The starting design is a 65-residue helical minibinder directed at a lipoprotein from Rhizobium.

Starting design: QDEDVPEEDRLTPENEEALEAAFMEALEAGDPFFRFNYQQFKRMEDPKEKRRQFRMLRKIIRSMQ

Target: MIQARAEIMSRAIAITRSLDKVKHIILNFKAKELGMPLRFFRQNNILVTVVSLSLGLSGCVTNAGGVLKSEDQSRALSGERTKMGQSYNLNVDCTAATIPHISLVQPPSHGSVEFVREKVFSNYKESQRVKCNSKRSPGVAEYYTSQSGYSGKDMYKVRVSYGEGTIRDVTVNINVIKN

The two are predicted to dock like this:
């Protein structure tokens, strides 16, 4: 936890919006100190419980500003299923701590999005979990498929809940390339 | 079967090396799409999925020039 906490957060934004990075932040708080990078806010139940509790920033999960927001740029071939990202939350022994929940807040105008529970390859950096990267682990993959024949711009928005208080809204902008 | 696929889209050692070189160039330019997808492609074990992913990535790289 102490190590790489801030780096984990910045890395979660840098790579194609791999939602698994946000999950690492949540994972690190289970056995570790609160109040550091766990300044992410939860929308509902935590708001009430945190009044009395260990998560540090109780009551700060209130505003639209309490939800982490990010925006990604991606690409897809017209009509082909393209993996846009993945989410996972692993323990240091590479078992799943939780399986994140992903919901579609705004659907794409020229395609569809699919969330698939499947084993994925993690992408940890500078942590004890780097060893987990060499094998598939439980997670959720996110796939986009444009309408057949469409090319141009598209976008969608998802909300990722890691089950432990962190919620992130991600806007995915897509350049759909003619196939 | 494979003969219906243009030579440049076939999953051969030479074509994989060319794709890897293009990925490394894109990675040096800081393109996050390729950083994610290169790691995924290298780890794919199912030949059918890997060939489909290779073709997709090659076409996207070509479209970027």
């Amino acid at each position: 936890m102490i190590q790489a906490r801030a780096e984990i957060m910045s890395r979660a934004i840098a790579i194609t919006r791999s939602l698994d990075k946000v999950k690492h932040i949540i994972l690190n708080f289970k056995a570790k100190e609160l109040g550091m990078p766990l300044r992410f806010f939860r929308q509902n139940n935590i708001l009430v419980t945190v009044v009395s509790l260990s998560l540090g920033l109780s009551g700060c999960v209130t505003n639209a500003g309490g939800v982490l927001k990010s925006e990604d740029q991606s690409r897809a071939l017209s009509g082909e299923r393209t993996k846009m990202g993945q989410s996972y939350n692993l323990n240091v022994d590479c078992t799943a701590a939780t399986i994140p929940h992903i919901s579609l807040v705004q659907p794409p105008s020229h395609g569809s999005v699919e969330f698939v529970r499947e084993k994925v390859f993690s992408n940890y950096k500078e942590s004890q979990r780097v060893k987990c990267n060499s094998k598939r682990s439980p997670g959720v993959a996110e796939y986009y498929t444009s309408q057949s024949g469409y090319s141009g711009k598209d976008m969608y928005k998802v909300r990722v809940s890691y089950g432990e208080g962190t919620i992130r809204d991600v806007t995915v902008n897509i350049n759909v390339i003619k196939n | 079967q494979d003969e219906d696929v243009p030579e440049e889209d076939r999953l051969t050692p030479e074509n994989e090396e060319a794709l890897e070189a293009a990925f490394m160039e894109a990675l040096e330019a800081g393109d996050p799409f390729f950083r994610f997808n290169y790691q995924q492609f290298k780890r794919m074990e199912d030949p059918k999925e890997k060939r489909r992913q290779f073709r997709m990535l090659r076409k996207i790289i070509r479209s970027m020039q």

All structures and changes in binding described here are computational predictions, not laboratory measurements.

The binder rests on its second and third helices. Its Asp31 forms a salt bridge with target Arg75, around which binder Phe33, Ile60 and Met64 gather. Binder Phe36 lies across the target strand bearing Lys83, Gly85 and Gln86, while the third helix covers target Leu77 and Ile177. This design is the current lead until a mutant improves on it, and each mutant is built on the lead of the moment.

## Mutant 1: positions 31 and 32

Leucine goes in place of both Asp31, the loop residue paired with target Arg75, and Pro32, which begins the second helix and has no lasting contact. The pair is expected to reduce affinity sharply, and the binder can no longer be placed reliably. Losing the salt bridge is a plausible cause, though the two substitutions are not separated.

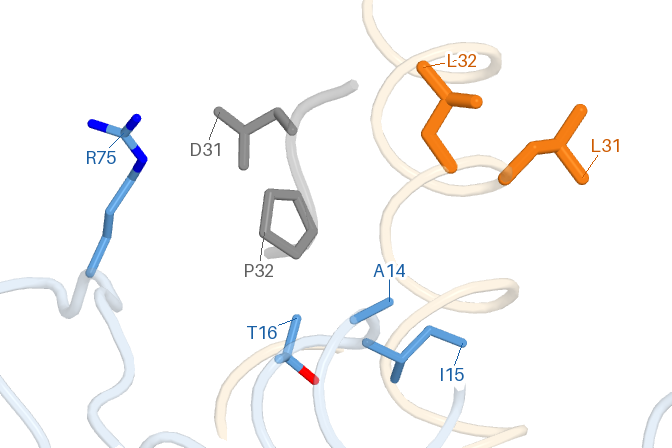
Leucines in place of Asp31 and Pro32, laid onto the earlier pose, with old side chains gray, new ones orange and target residues, including Arg75, blue. Here and below, any dashes link polar atoms that lie close in one sampled model; a bond that most other predictions lack is treated as absent in the text.

## Mutant 2: positions 33 and 35

This mutant has leucine in place of Phe33, which leans on target Arg75, and tryptophan in place of Arg35, which sits near the like-charged target Lys125. Predicted affinity is essentially unchanged. Leu33 moves to target Gln73 and Ser74, and Trp35 finds no steady partner. Any relief of repulsion may be offset by lost aromatic packing.

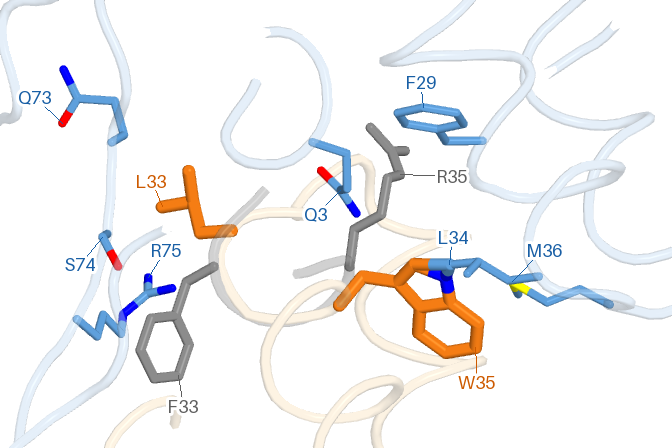
Leucine and tryptophan in place of Phe33 and Arg35, with target Gln73, Ser74 and Arg75.

## Mutant 3: positions 33 and 60

Tyrosine stands in place of Phe33 and methionine in place of Ile60. Both original residues touch target Arg75, and the isoleucine also meets target Ala76, Leu77 and Ile177. The combination is expected to reduce affinity. No dependable pose emerges, so contacts cannot show whether the added hydroxyl or the more flexible chain is responsible.

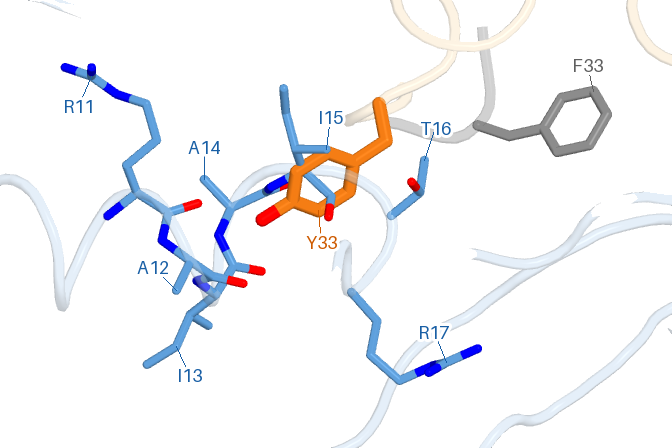
Tyrosine in place of Phe33, laid onto the earlier pose, with target Arg11 through Arg17.

## Mutant 4: positions 33 and 36

Aspartate in place of Phe33 and leucine in place of Phe36 alter the residues lying on target Arg75 and the Lys83 strand, respectively. A large reduction in affinity is expected. The binder's placement is uncertain, but removing both rings probably costs packing surface that these smaller side chains do not replace.

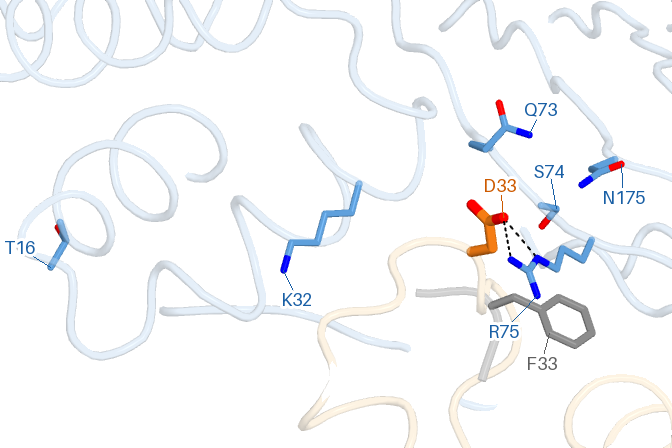
Aspartate in place of Phe33, with target Gln73, Ser74 and Arg75.

## Mutant 5: positions 33, 36 and 43

The same two rings change, with glutamate in place of Phe33 and asparagine in place of Phe36. Tyrosine also goes in place of Arg43, which touches target Phe121 and hydrogen-bonds to the Ser122 backbone. Affinity is expected to stay about level.

In a shifted pose, Glu33 meets target Ser74, though near the negative Asp72. Asn36 hydrogen-bonds to target Gln86, and Tyr43 keeps contact with target Phe121. New polar contacts may make up for the missing rings.

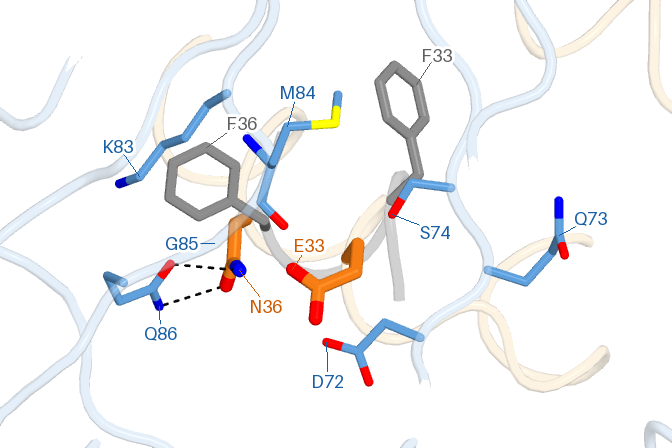
Glutamate and asparagine in place of Phe33 and Phe36, with target Asp72, Ser74 and Gln86.

## Mutant 6: positions 33 and 56

Aspartate in place of Phe33, beside target Arg75, now comes with alanine in place of Met56, which covers target Leu77 and Thr82. Together they are expected to reduce affinity. The pose is unresolved, so lost hydrophobic packing at these sites is only a likely explanation.

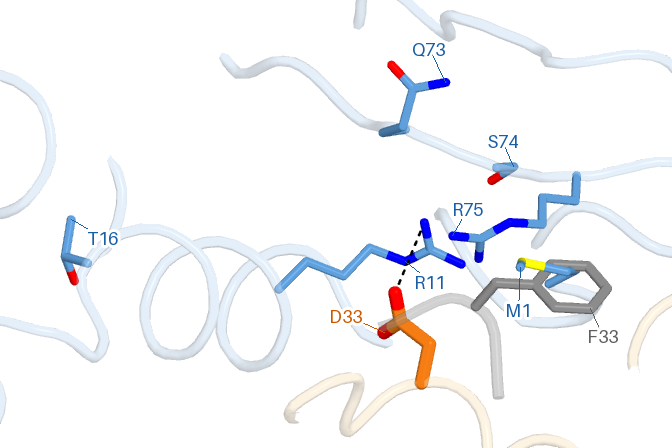
Aspartate in place of Phe33, shown with target Thr16, Ser74 and Arg75.

## Mutant 7: positions 59 and 60

The third helix takes arginine in place of Lys59, which touches target Leu77 and hydrogen-bonds to Asn179, and phenylalanine in place of Ile60, which spans target Arg75 to Leu77 and Ile177. Little change in affinity is expected. Arg59 forms a salt bridge with target Glu80 instead, while Phe60 keeps most of the patch but misses target Ile177. Gains and losses appear to cancel.

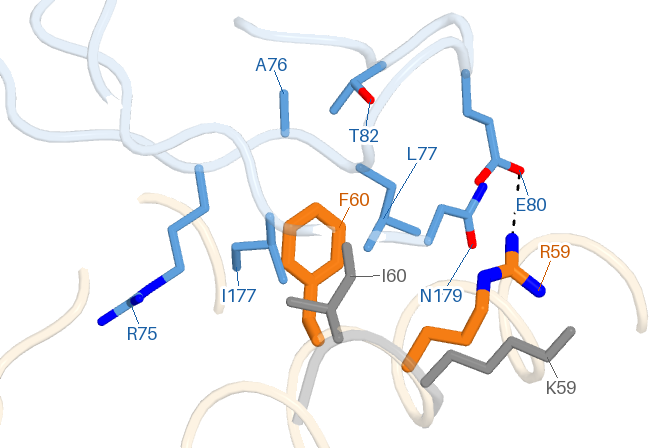
Arginine and phenylalanine in place of Lys59 and Ile60, with target Leu77, Glu80 and Ile177.

## Mutant 8: positions 32, 35 and 36

Glutamine goes in place of the unengaged Pro32, threonine in place of Arg35 near target Lys125, and tyrosine in place of Phe36 on the target's Lys83 strand. This mutant is expected to enhance affinity and becomes the current lead.

Gln32 settles against target Lys21, Asp72 and Gln73, making a backbone-to-backbone hydrogen bond with the last. Unlike proline, glutamine has a backbone NH to donate, which may help. Tyr36 extends its contact to target Met84, and Thr35 removes a positive charge from beside the target lysine. No one substitution can be credited.

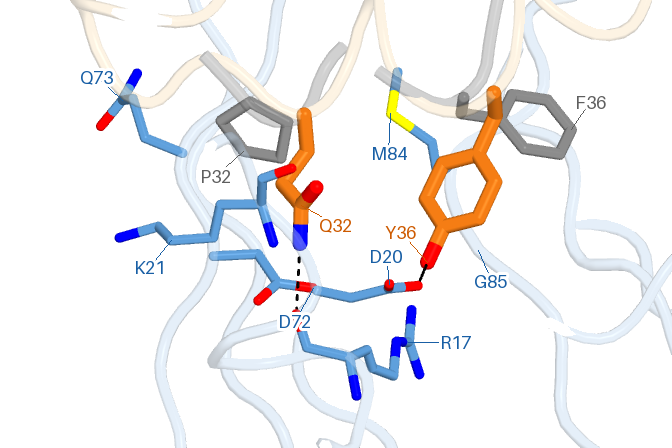
Glutamine and tyrosine in place of Pro32 and Phe36, with target Lys21, Asp72, Gln73 and Met84.

## Mutant 9: positions 28 and 43

The new lead receives leucine in place of Glu28, a loop residue without a regular partner, and serine in place of Arg43, which rests on target Phe121. Predicted affinity hardly moves. Leu28 also stays unengaged and Ser43 still reaches the target ring, suggesting that neither original charge is essential.

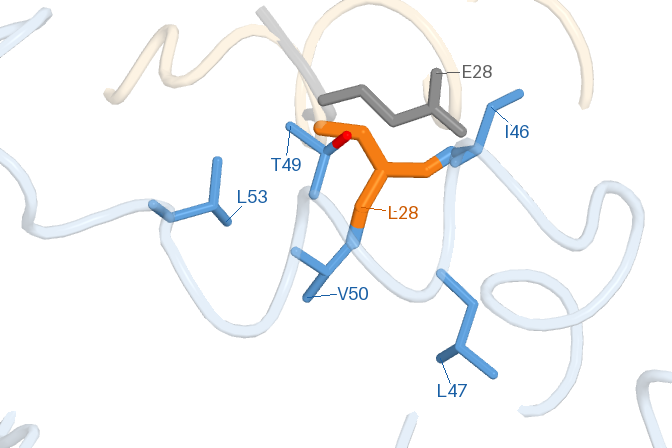
Leucine in place of Glu28, with target Ile46, Leu47 and Val50.

## Mutant 10: positions 27 and 43

Tyrosine goes in place of Leu27, a loop residue grazing target Ile25, and tryptophan in place of Arg43 on target Phe121. The pair is expected to enhance affinity and is carried forward. Tyr27 lies against target Phe29 and hydrogen-bonds to the backbone there and at Lys30, while Trp43 stays on target Phe121. Firmer anchoring of the loop is a plausible reason, although the tryptophan may contribute.

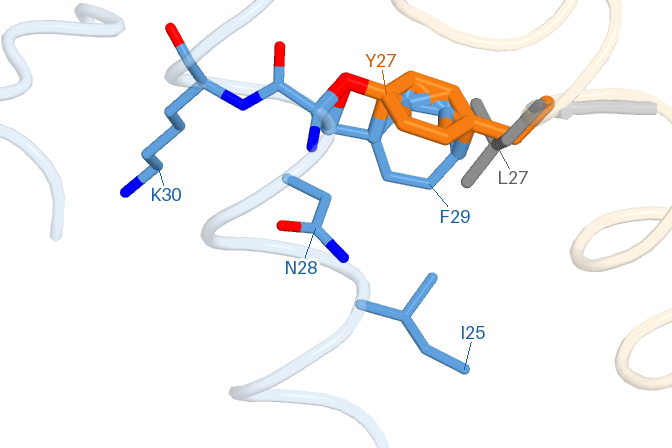
Tyrosine in place of Leu27, with target Ile25, Phe29 and Lys30.

## Mutant 11: positions 23 and 43

Isoleucine goes in place of Phe23, a first-helix residue touching target Phe29, and arginine returns in place of Trp43 on target Phe121. Enhanced affinity is expected, making this the current lead. The pose adjusts, with Ile23 against target Met36 and Arg43 on target Phe121. The smaller, branched side chain may seat the first helix better. Since this design differs from mutant 8 only by Ile23 and Tyr27, that pair helps without the tryptophan.

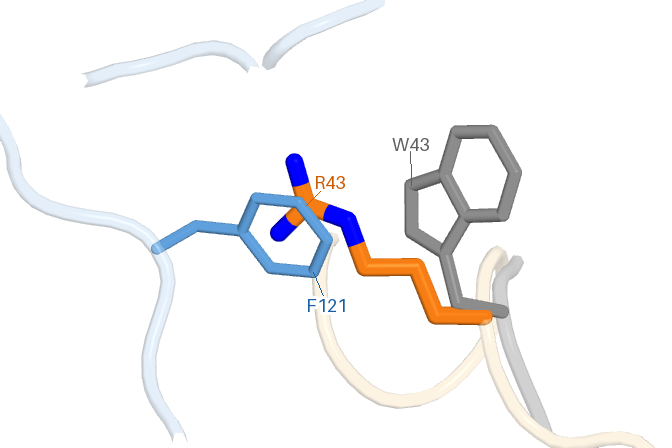
Arginine in place of Trp43, with target Phe121.

## Mutant 12: positions 36 and 42

Phenylalanine goes in place of Tyr36, which covers target Lys83 through Gln86, and leucine in place of Lys42, which hydrogen-bonds to the backbone of target Gly35. Affinity is expected to hold steady, and the lead stands. Phe36 loses target Met84 and Leu42 only brushes target Ala31 and Lys32. A new hydrogen bond from binder Gln40 to target Lys83 may compensate.

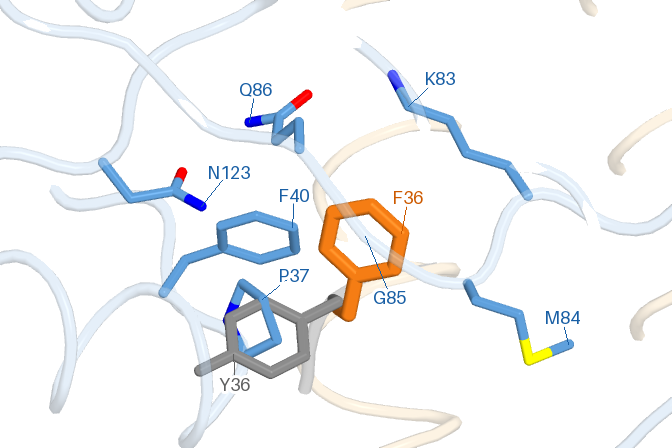
Phenylalanine in place of Tyr36, with target Lys83 through Gln86.

## Mutant 13: positions 31 and 37

Glutamate is put in place of both Asp31, the partner of target Arg75, and Asn37, which touches target Lys83 and hydrogen-bonds to its backbone. These substitutions are expected to reduce affinity greatly. The binder adopts a different pose, in which Glu31 retains the salt bridge but Glu37 has no stable contact. Glutamate's side chain cannot donate asparagine's hydrogen bond, a likely cause, though extra length at position 31 could also matter.

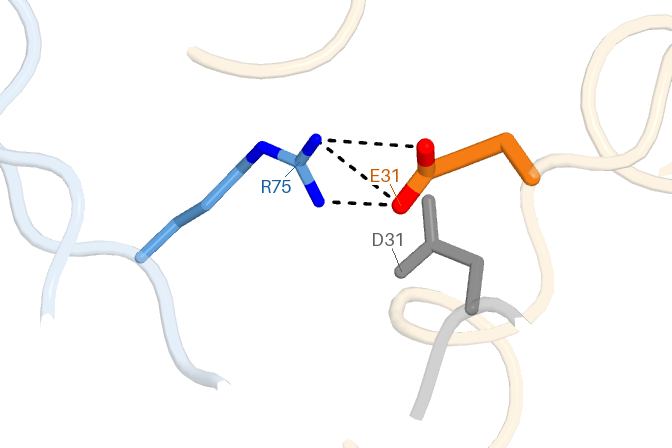
Glutamate in place of Asp31, with target Arg75.

## Mutant 14: positions 34, 36 and 42

Leucine in place of Phe34, which skims target Leu34, joins phenylalanine in place of Tyr36 on the target's Lys83 strand and leucine in place of Lys42 beside target Gly35. No appreciable change in affinity is expected. Binder Leu34 grazes target Arg75, Phe36 stays on the strand, and Leu42 meets target Pro37. Comparison with mutant 12 suggests that the ring at position 34 adds little.

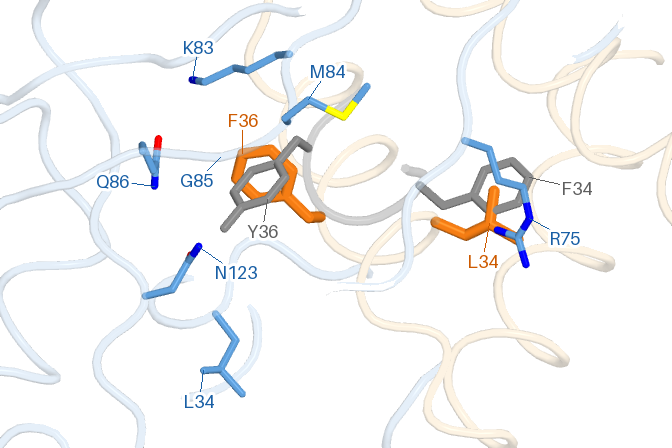
Leucine and phenylalanine in place of Phe34 and Tyr36, with target Leu34, Arg75 and Lys83.

## Mutant 15: positions 20 and 36

Glutamine goes in place of Glu20, which contacts target Met36 and forms a salt bridge with target Arg39, and phenylalanine in place of Tyr36 on the target's Lys83 strand. The mutant is expected to reduce affinity. Gln20 disengages, and Phe36 again misses target Met84. Because Phe36 is tolerated in mutants 12 and 14, the lost salt bridge is the likelier cause.

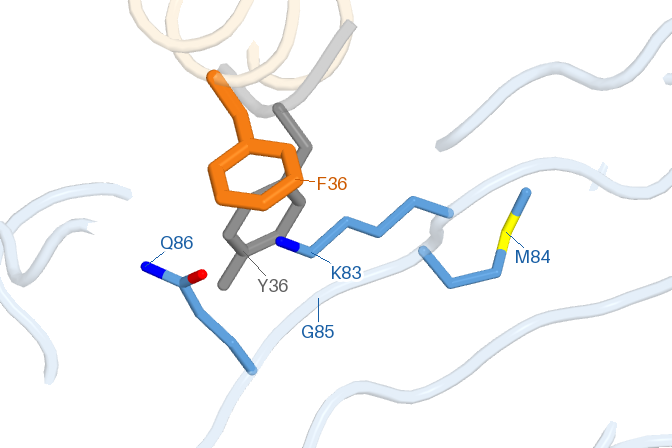
Phenylalanine in place of Tyr36, with target Lys83, Met84, Gly85 and Gln86.

## What the target wants

The best design overall is mutant 11: QDEDVPEEDRLTPENEEALEAAIMEAYEAGDQFFTYNYQQFKRMEDPKEKRRQFRMLRKIIRSMQ

It carries Ile23, Tyr27, Gln32, Thr35 and Tyr36, which together are expected to enhance affinity greatly over the start, with a confidently modelled interface.

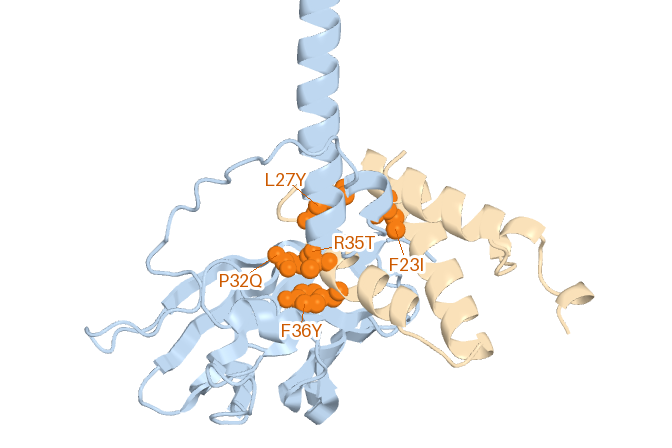
The final complex, with the target pale blue, the binder pale orange and side chains that differ from the start as orange spheres.

The predictions favor a binder that surrounds target Arg75 with aspartate at position 31 and hydrophobic side chains at 33, 60 and 64, while Met56 covers target Leu77. Along the target's strands, they favor backbone hydrogen bonds from Gln32 and Asn37, and an aromatic ring at 36. Against the target's helical region, they favor an acid at 20 for target Arg39, aliphatic packing at 23 and 24 on target Met36, and tyrosine at 27, which finally lies against target Lys30, Glu33 and Leu34.

Binder positions 28, 34, 42 and 43 appear tolerant. Judging from combined substitutions, the changes to avoid are removing the acids at 20 or 31, putting glutamate at 37, and placing aspartate at 33 while trimming other hydrophobic contacts.